The starting design is a 63-residue minibinder whose N-terminal loop leads into a helix, followed by another loop and a second helix. Its target is a bacterial ribonuclease 3, an enzyme that cleaves double-stranded RNA, and at the outset the prediction finds no reliable way to seat the binder on it. All structures and binding outcomes described here are computed, not measured.

Target sequence: MSVERIIGYEFKDKSLLELALTHASTATGKTYERLEFLGDRVLGMAVADTLYNKFPEEPEGDLARRLSALVQGETLAQIAREYALGDFIQLSEAERNSGGADNDHILADIVEAILGALYLDADYKTCQKVVSHLWGDRFYEMTQPPQHPKTRVQEWVQSKALGLPSYEIVGQSGPDHAPVFEVRLSVDGYDSVTARGRSRQEAEKKAANRFMKDKG

Starting binder sequence: RLFLDFDYYNPFHAVAYVVRQQRRKGGPYDPEIQRRLREAVEDVDDPDEAVEIAEALYEELRR

Co-folded model of the target and the binder:
């Protein structure tokens, strides 16, 4: 199995792909850092281009938030792990034994370096196709604006044909000028959840958020 | 179901899809499970069949 099969492109110059996969621990003197530098810019353009076309009604502020989330190192590392790209990294034996093939920073660097190599061997349009493919539905993970938590619960229970959610104060503590409220959210057929807040409404929102995390 | 908008089918995308769905359910990434899934689907030509095989094998291996 190969990186070329994963990204759907066969390199004309295999040494570019080898360089993109070569970590500094190998002490070869030529490693992926320059390709990573180039790939960082290629990725930013490819994601921005894709967002511009997929969300033509969104203002630039929303596009910028999507872009930041899609290109951050955590996201790159997640994608690298989903495709097991760590298996192809050239590391020293010591670095590999220390878990270098599962290192967030190395994994993120490799994704960018591969795109840098791809840009040099092919063209920008090929890079854009590969990014669209590897990112998959991540471009749409933020298509629903954050809903008010209680509204999310209400819509969820309606989608399941359940009874309406019930919020009940089950505790109040603290001094009169700084009370702490405890609220229980109950949904038919599901374990109740409780949450605390400085007001009933704050506690209800927290309970709704916890319910949605637990169920769904 | 997630369909790839690439020019060709690659069975490893079925593995990535399954791994991602399990992450959404709170499952950890497990490189050995991923390796087993890739081996199981590498010669499968049908995307839907590859997903079904990967899902079934994932459930078997996580026990």
């Amino acid at each position: 199995m190969s990186v070329e099969r994963i990204i759907g492109y066969e390199f004309k110059d295999k040494s570019l792909l080898e360089l993109a996969l070569t970590h500094a621990s190998t002490a070869t003197g030529k490693t992926y850092e320059r390709l990573e530098f180039l790939g960082d810019r290629v990725l930013g353009m490819a994601v921005a281009d894709t967002l511009y076309n997929k969300f033509p009604e969104e203002p630039e502020g929303d596009l910028a938030r999507r872009l930041s989330a899609l290109v951050q190192g955590e996201t790159l590392a997640q994608i690298a792990r989903e495709y097991a790209l760590g298996d192809f990294i050239q590391l020293s034996e010591a670095e590999r034994n220390s878990g270098g093939a599962d290192n967030d920073h190395i994994l993120a660097d490799i994704v960018e370096a591969i795109l840098g190599a791809l840009y040099l061997d092919a063209d920008y349009k090929t890079c854009q196709k590969v990014v669209s493919h590897l990112w998959g539905d991540r471009f749409y993970e933020m298509t629903q604006p954050p809903q008010h938590p209680k509204t999310r619960v209400q819509e969820w229970v309606q989608s399941k044909a359940l009874g309406l959610p019930s919020y009940e104060i089950v505790g109040q503590s603290g001094p009169d000028h700084a009370p702490v409220f405890e609220v229980r959210l109950s949904v038919d057929g599901y374990d109740s959840v409780t949450a605390r807040g400085r007001s009933r409404q704050e506690a209800e929102k927290k309970a709704a958020n916890r319910f949605m995390k637990d169920k769904g | 179901r997630l369909f790839l908008d690439f020019d060709y089918y690659n069975p490893f995308h079925a593995v990535a899809y399954v791994v991602r769905q399990q992450r959404r359910k709170g499952g950890p990434y497990d490189p050995e499970i991923q390796r087993r899934l890739r081996e199981a689907v590498e010669d499968v030509d049908d995307p839907d069949e590859a997903v079904e095989i990967a899902e079934a094998l994932y459930e078997e291996l996580r026990r």

Every swap is made in the binder and compared with the working design, the best one up to that point.

## Trial 1: F12V/R20W/R24E

The swaps F12V/R20W/R24E, all in the first helix, are computed to be unfavorable. They shrink an aromatic side chain, replace one arginine with a bulky ring and reverse the charge of another. Neither version has a dependable placement, so contacts cannot explain the result, and the starting design is kept.

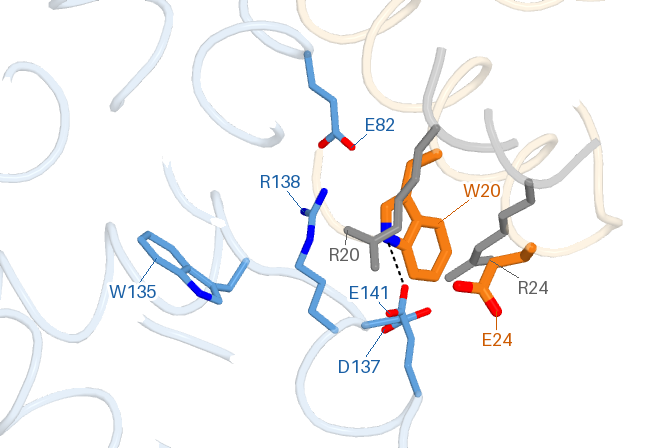
R20W and R24E with target E82, W135, D137, R138 and E141; in the close-ups, old side chains are gray, new ones orange and target residues blue. Only one of the repeated predictions is pictured each time, with dashes for its possible hydrogen bonds; only those that persist from model to model count as bonds in the text.

## Trial 2: F6V

F6V, in the N-terminal loop, leaves predicted affinity about where it was. The valine finds no lasting partner on the target, and the phenylalanine had no defined position to compare it with. The swap is not kept.

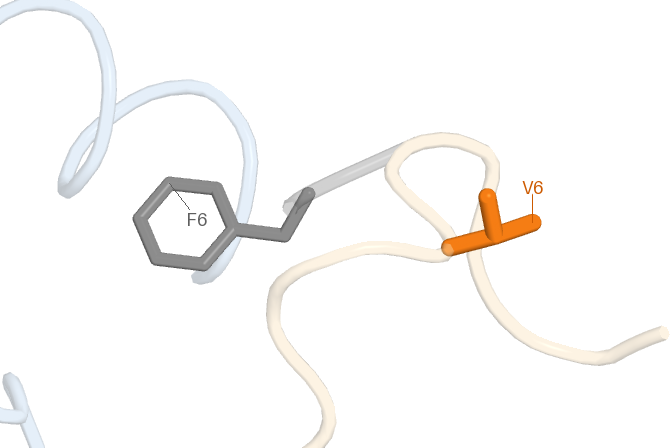
F6V, with the old binder laid onto the new pose and no target residue near enough to draw.

## Trial 3: A16G/Q21N

With A16G/Q21N in the first helix, the binder comes out behind in the prediction. Its placement remains uncertain. Glycine and asparagine both favor helices less than the residues they replace, so a less stable helix is a possible cause. Both swaps are dropped.

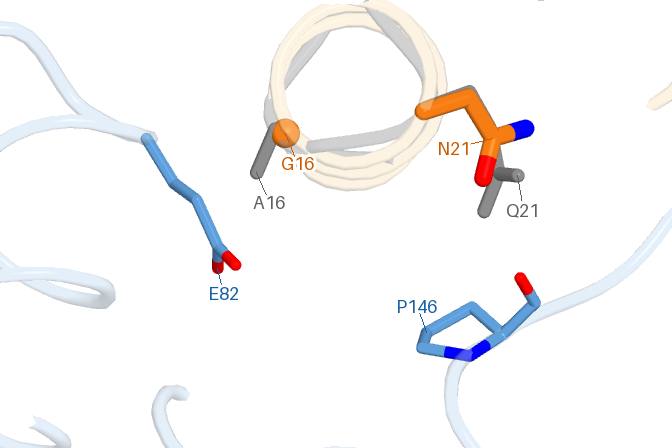
A16G and Q21N with target E82 and P146, the old binder laid onto the new pose.

## Trial 4: R20E

R20E is predicted to weaken binding. The binder is again unsettled on the target, so no particular contact accounts for this. The swap does isolate position 20 of the first helix, where arginine is preferred to an acidic side chain, and R20 stays.

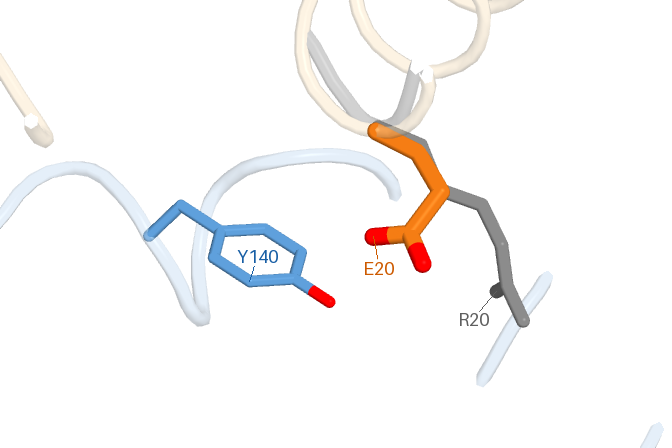
R20E with target Y140, the old binder laid onto the new pose.

## Trial 5: F6N

F6N makes no appreciable difference in silico. Like the valine before it, the polar asparagine forms no persistent contact with the target. This loop position seems tolerant of different chemistries, and the starting design remains the working design.

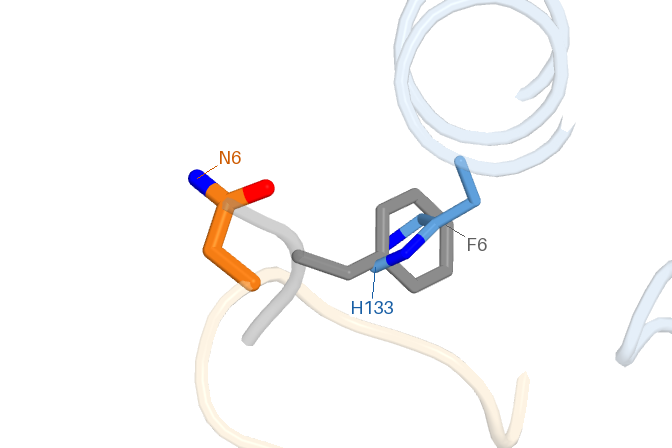
F6N with target H133, the old binder laid onto the new pose.

## Trial 6: F12I

Predicted affinity rises with F12I. The binder now takes up a defined position, with I12, near the start of the first helix, resting against target M1 and I6. A branched hydrocarbon side chain suits these nonpolar neighbors, although the uncertain earlier placement leaves it unclear why phenylalanine did less well. F12I is carried forward.

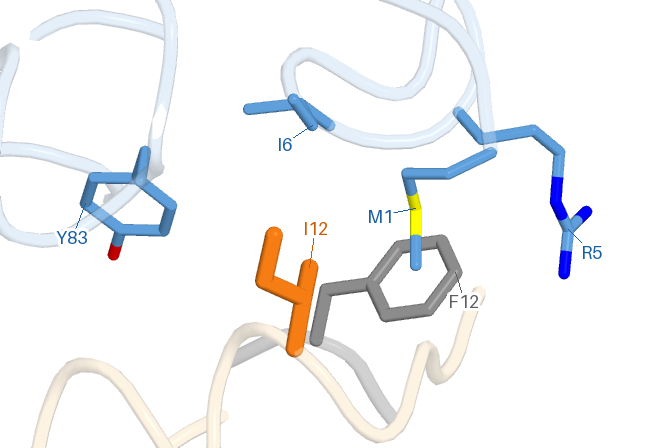
F12I with target M1, R5, I6 and Y83.

## Trial 7: R20L

The R20L variant underperforms by a wide margin in silico. In the working design, R20 forms salt bridges with target E82 and D137 and hydrogen bonds to the backbone of target L134 and W135. It also lies against target E82 and R138, despite sharing the latter's charge. Leucine can supply neither the charge nor the hydrogen bonds, which probably explains why the binder loses its defined position. R20 is retained.

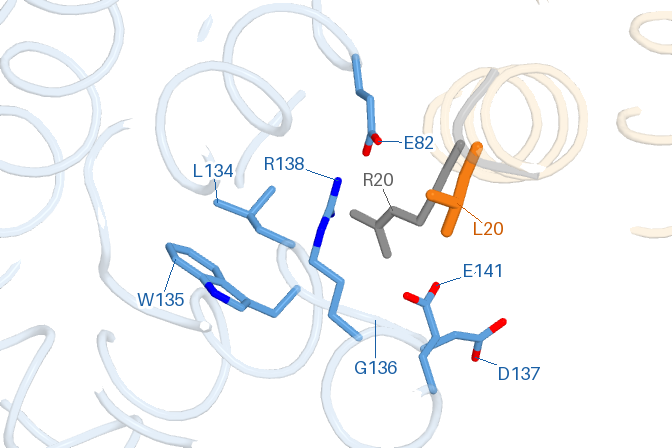
R20L with target E82, L134, W135, D137 and R138.

## Trial 8: P11E

P11E, at the start of the first helix, is predicted to strengthen binding greatly. The proline had no regular contact with the target, whereas the glutamate forms a salt bridge with target R5. Binder I12 now also touches R5, and binder R38 reaches target M1, while binder F3 leaves target H133. The new charge pair plausibly secures this end of the helix, and P11E joins the working design.

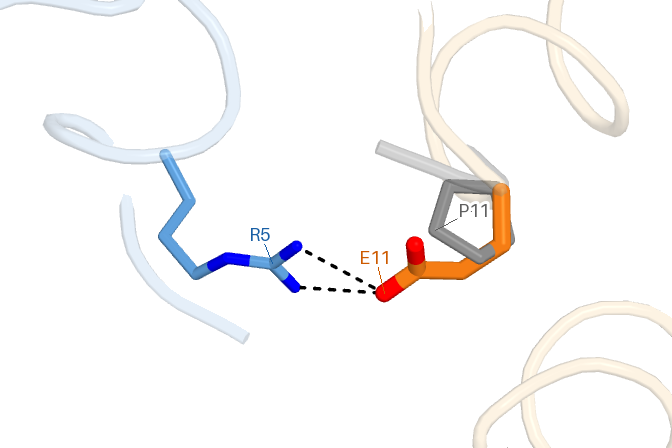
P11E with target R5.

## Trial 9: R1K/Y8E/E11R

Predicted affinity falls sharply with R1K/Y8E/E11R, which alters the N-terminal loop and the start of the first helix. K1 keeps the arginine's backbone hydrogen bond with target E10 but not its salt bridge. E8 gives up the tyrosine's contacts with target G8 and H133 and pairs with target R5, while R11 loses the salt bridge to R5 and finds no replacement.

The binder also shifts: its R20 loses the hydrogen bonds to target L134 and W135, and its R24 parts from target D137. Binder Y29 meets target D102, and binder R23 approaches the like-charged target R81. No one swap can be blamed, but a salt bridge to R5 from the loop is evidently not enough to offset these changes. None is kept.

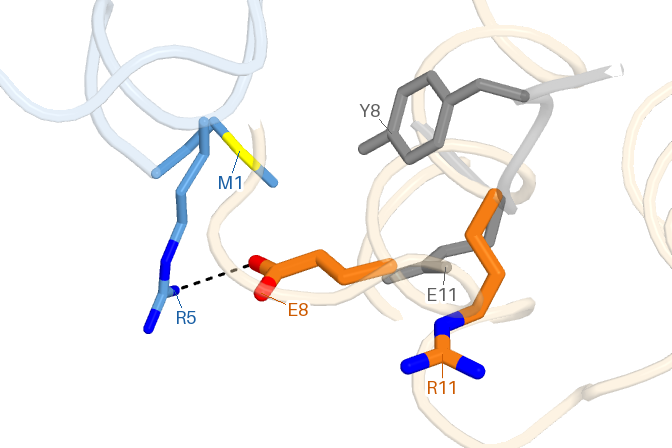
Y8E and E11R with target M1 and R5, the old binder laid onto the new pose.

## Trial 10: V19I

V19I, in the first helix, is computed to be roughly neutral. Valine and isoleucine both lean on target E82, so the extra carbon adds no new partner. A salt bridge appears between binder R23 and target E82 without a clear predicted benefit, and the working design is unchanged.

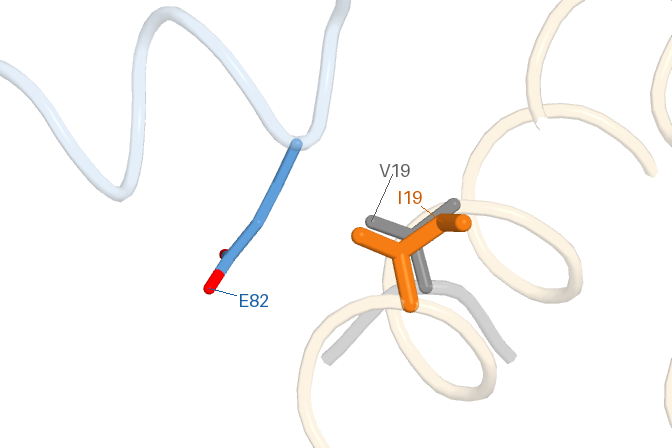
V19I with target E82.

## Trial 11: I12F/Q21E

I12F/Q21E, which returns phenylalanine to position 12, comes out ahead in the prediction. Where I12 touched target M1 and R5, the ring lies against target S2, I6 and F88. Farther along the helix, Q21 only grazed target D137, and E21 now puts a like charge near it. Binder N10 gains a hydrogen bond to the backbone of target R5, binder Y29 meets target D102, and binder R38 leaves target M1.

The ring's nonpolar contacts look more helpful than the neighboring negative charges, but the swaps are not tested separately. Since isoleucine was preferred in trial 6, the best residue at position 12 may depend on its surroundings, which now include E11 and E21. Both swaps are carried forward.

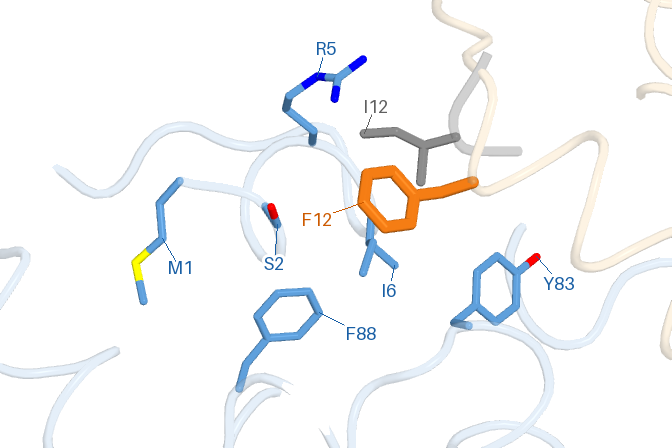
I12F with target M1, S2, R5, I6, Y83 and F88.

## Trial 12: V19I/P28R/E42A

The combination V19I/P28R/E42A outperforms the working design in silico. I19 rests on target E82 as valine did, and loop positions 28 and 42 stay clear of the target before and after. Binder Q34, in the second helix, gains a contact with target A84, while binder Y29 loses target D102.

These contacts do not readily explain the gain. V19I alone was neutral in an earlier background, so an indirect effect of the loop swaps is possible but unproven. All three enter the working design.

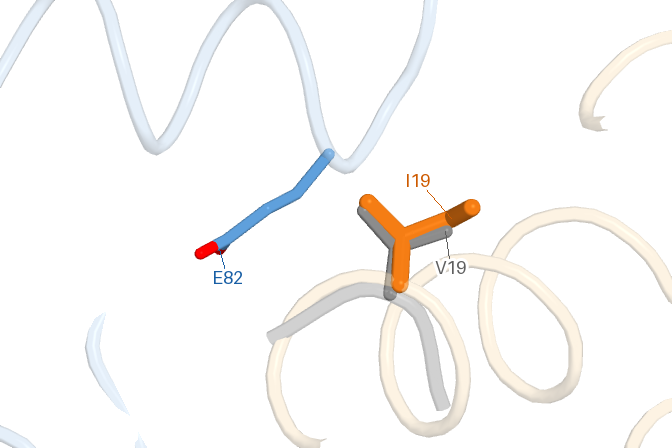
V19I with target E82.

## Trial 13: F12G/A16T

F12G/A16T is computed to be strongly unfavorable. In the working design, F12 sits against target S2, R5, I6 and F88, and A16, a helical turn later, against target E82 and Y83. The variant can no longer be placed reliably. Glycine removes the ring, threonine may crowd a spot that fits alanine, and both are poorer helix formers, so either could contribute. The swaps are discarded.

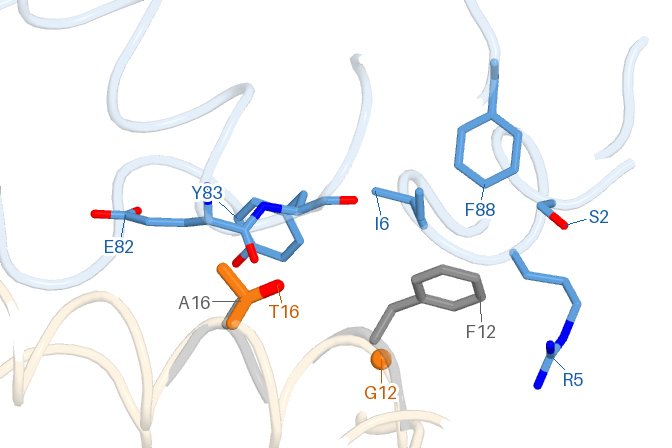
F12G and A16T with target S2, R5, I6, E82, Y83 and F88, the variant laid onto the earlier design's pose.

## Trial 14: F6P

Predicted affinity holds about steady with F6P. The phenylalanine lay against target H133, which proline only brushes, and binder H13 also loses touch with H133. In exchange, binder L2 meets target Y9, and binder F3 settles against target G8 with a hydrogen bond between their backbones. The loop appears to trade one set of contacts for a comparable one, and F6 stays.

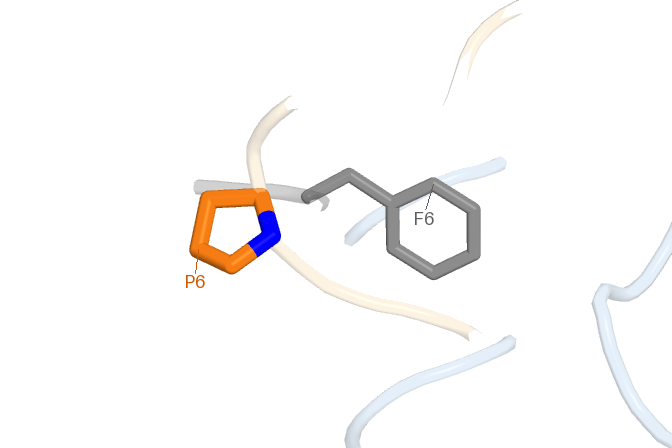
F6P, with the old binder laid onto the new pose and no target residue within drawing range.

## Trial 15: F12E/H13F/R23Y

The binder comes out far behind in the prediction with F12E/H13F/R23Y, all in the first helix. Before the swaps, H13 hydrogen-bonds to the backbone of target I6 and nestles against target I6, Y83 and H133. Binder R23 touches target Q78 and pairs with target E82, though it is also near target R138.

The variant has no settled position. Each swap offers a plausible cause: E12 brings a charge to a largely nonpolar patch, the F13 side chain cannot form the hydrogen bond, and Y23 cannot form the salt bridge. None is adopted.

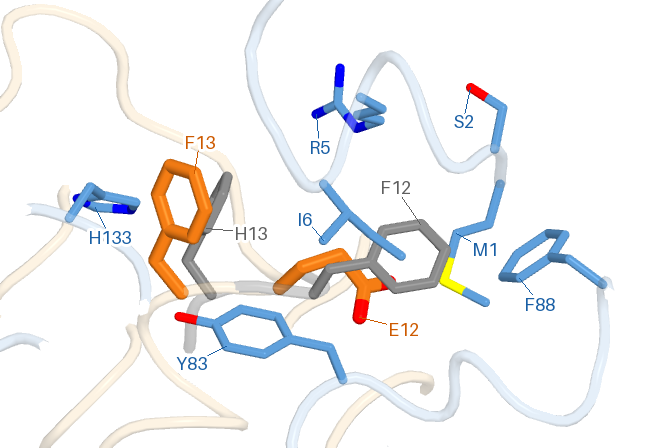
H13F and F12E with target M1, S2, R5, I6, Y83, F88 and H133.

## Trial 16: F12M/H13L/R20H

F12M/H13L/R20H is predicted to weaken binding severely, and the binder's placement again becomes uncertain. Methionine is nonpolar but lacks the flat ring that met target I6 and F88, and leucine lacks the hydrogen-bonding group of H13. Histidine, shorter than arginine and mostly uncharged, is unlikely to bridge target E82 and D137. Trial 7 suggests that losing R20 could suffice, although the effects are not separated here. The working design stands.

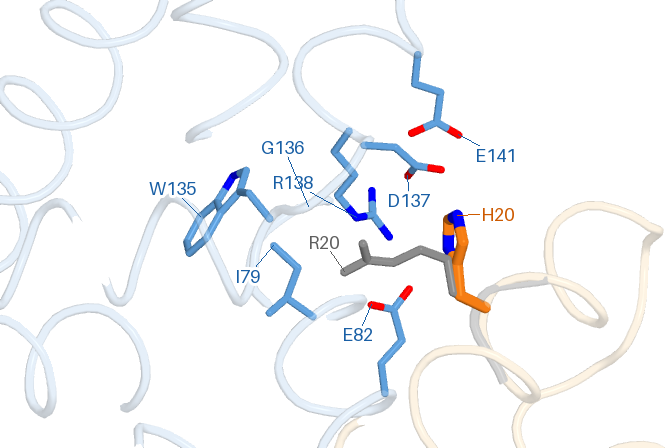
R20H with target I79, E82, W135, D137 and R138, the variant laid onto the earlier design's pose.

## Trial 17: L2Y/F3K

L2Y/F3K, in the N-terminal loop, performs about as well as the working design in silico. Binder L2 had touched target D137 and binder F3 target H133, and neither replacement keeps a regular contact. Those interactions therefore seem to contribute little, and the swaps are not kept.

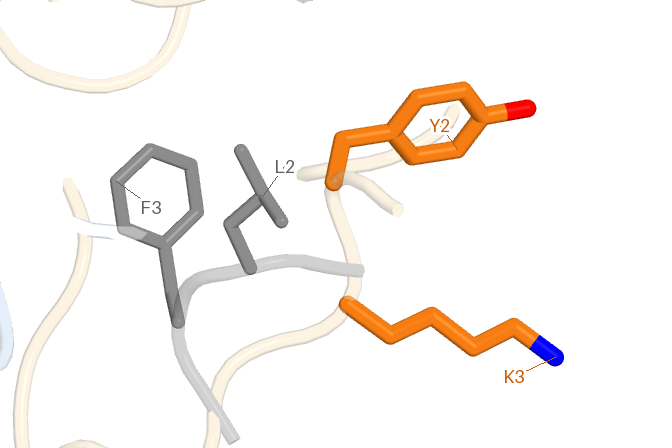
L2Y and F3K, with the old binder laid onto the new pose and no target residue close enough to show.

## The final design

The best design overall comes from trial 12 and differs from the start by P11E/V19I/Q21E/P28R/E42A. It is far ahead of the starting design in the prediction, and its interface is modelled with confidence.

Final binder sequence: RLFLDFDYYNEFHAVAYVIREQRRKGGRYDPEIQRRLREAVADVDDPDEAVEIAEALYEELRR

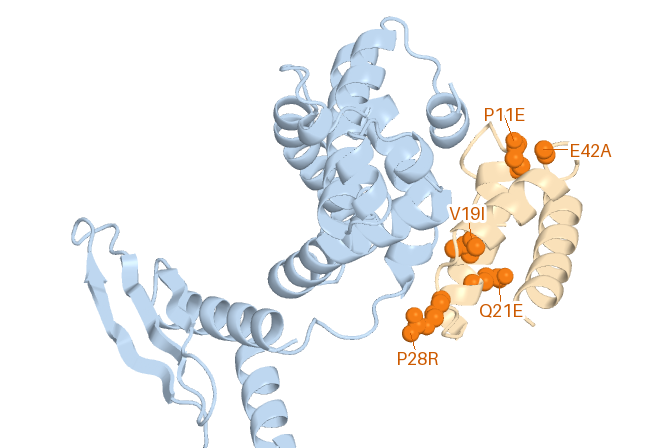
The whole final complex, with the target pale blue, the binder pale orange and side chains that differ from the start as orange spheres.

## What the target wants

The predictions favor a binder whose first helix carries the interface, with an acidic residue at one end, close-fitting side chains in the middle and arginines at the other end. Glutamate at position 11, paired with target R5, gives the largest predicted gain from a single swap. Arginine at position 20 is the best-supported requirement, since it reaches target E82, D137 and the backbone of L134 and W135, and every variant replacing it does worse.

Between them, position 12 suits a sizable nonpolar side chain against target I6, either isoleucine or, in the final context, phenylalanine. The predictions also favor keeping a hydrogen-bonding histidine at 13 and a small alanine at 16 beside target Y83, though these are changed only in combination. Position 19 accepts valine or isoleucine.

Binder R23 pairs with target E82, and binder R24 with target D137 and E141. From the second helix, Q34 hydrogen-bonds to the backbone of target R81 and E82, and R38 pairs with target D87. These contacts support the modelled interface but are not tested individually.

Loop positions 2, 3 and 6 tolerate the swaps tried and offer no clear gain. The changes to avoid, on this computed evidence, are replacing R20 and, less certainly, putting a positive charge at 11, glycine or an acid at 12, or a side chain that cannot hydrogen-bond at 13.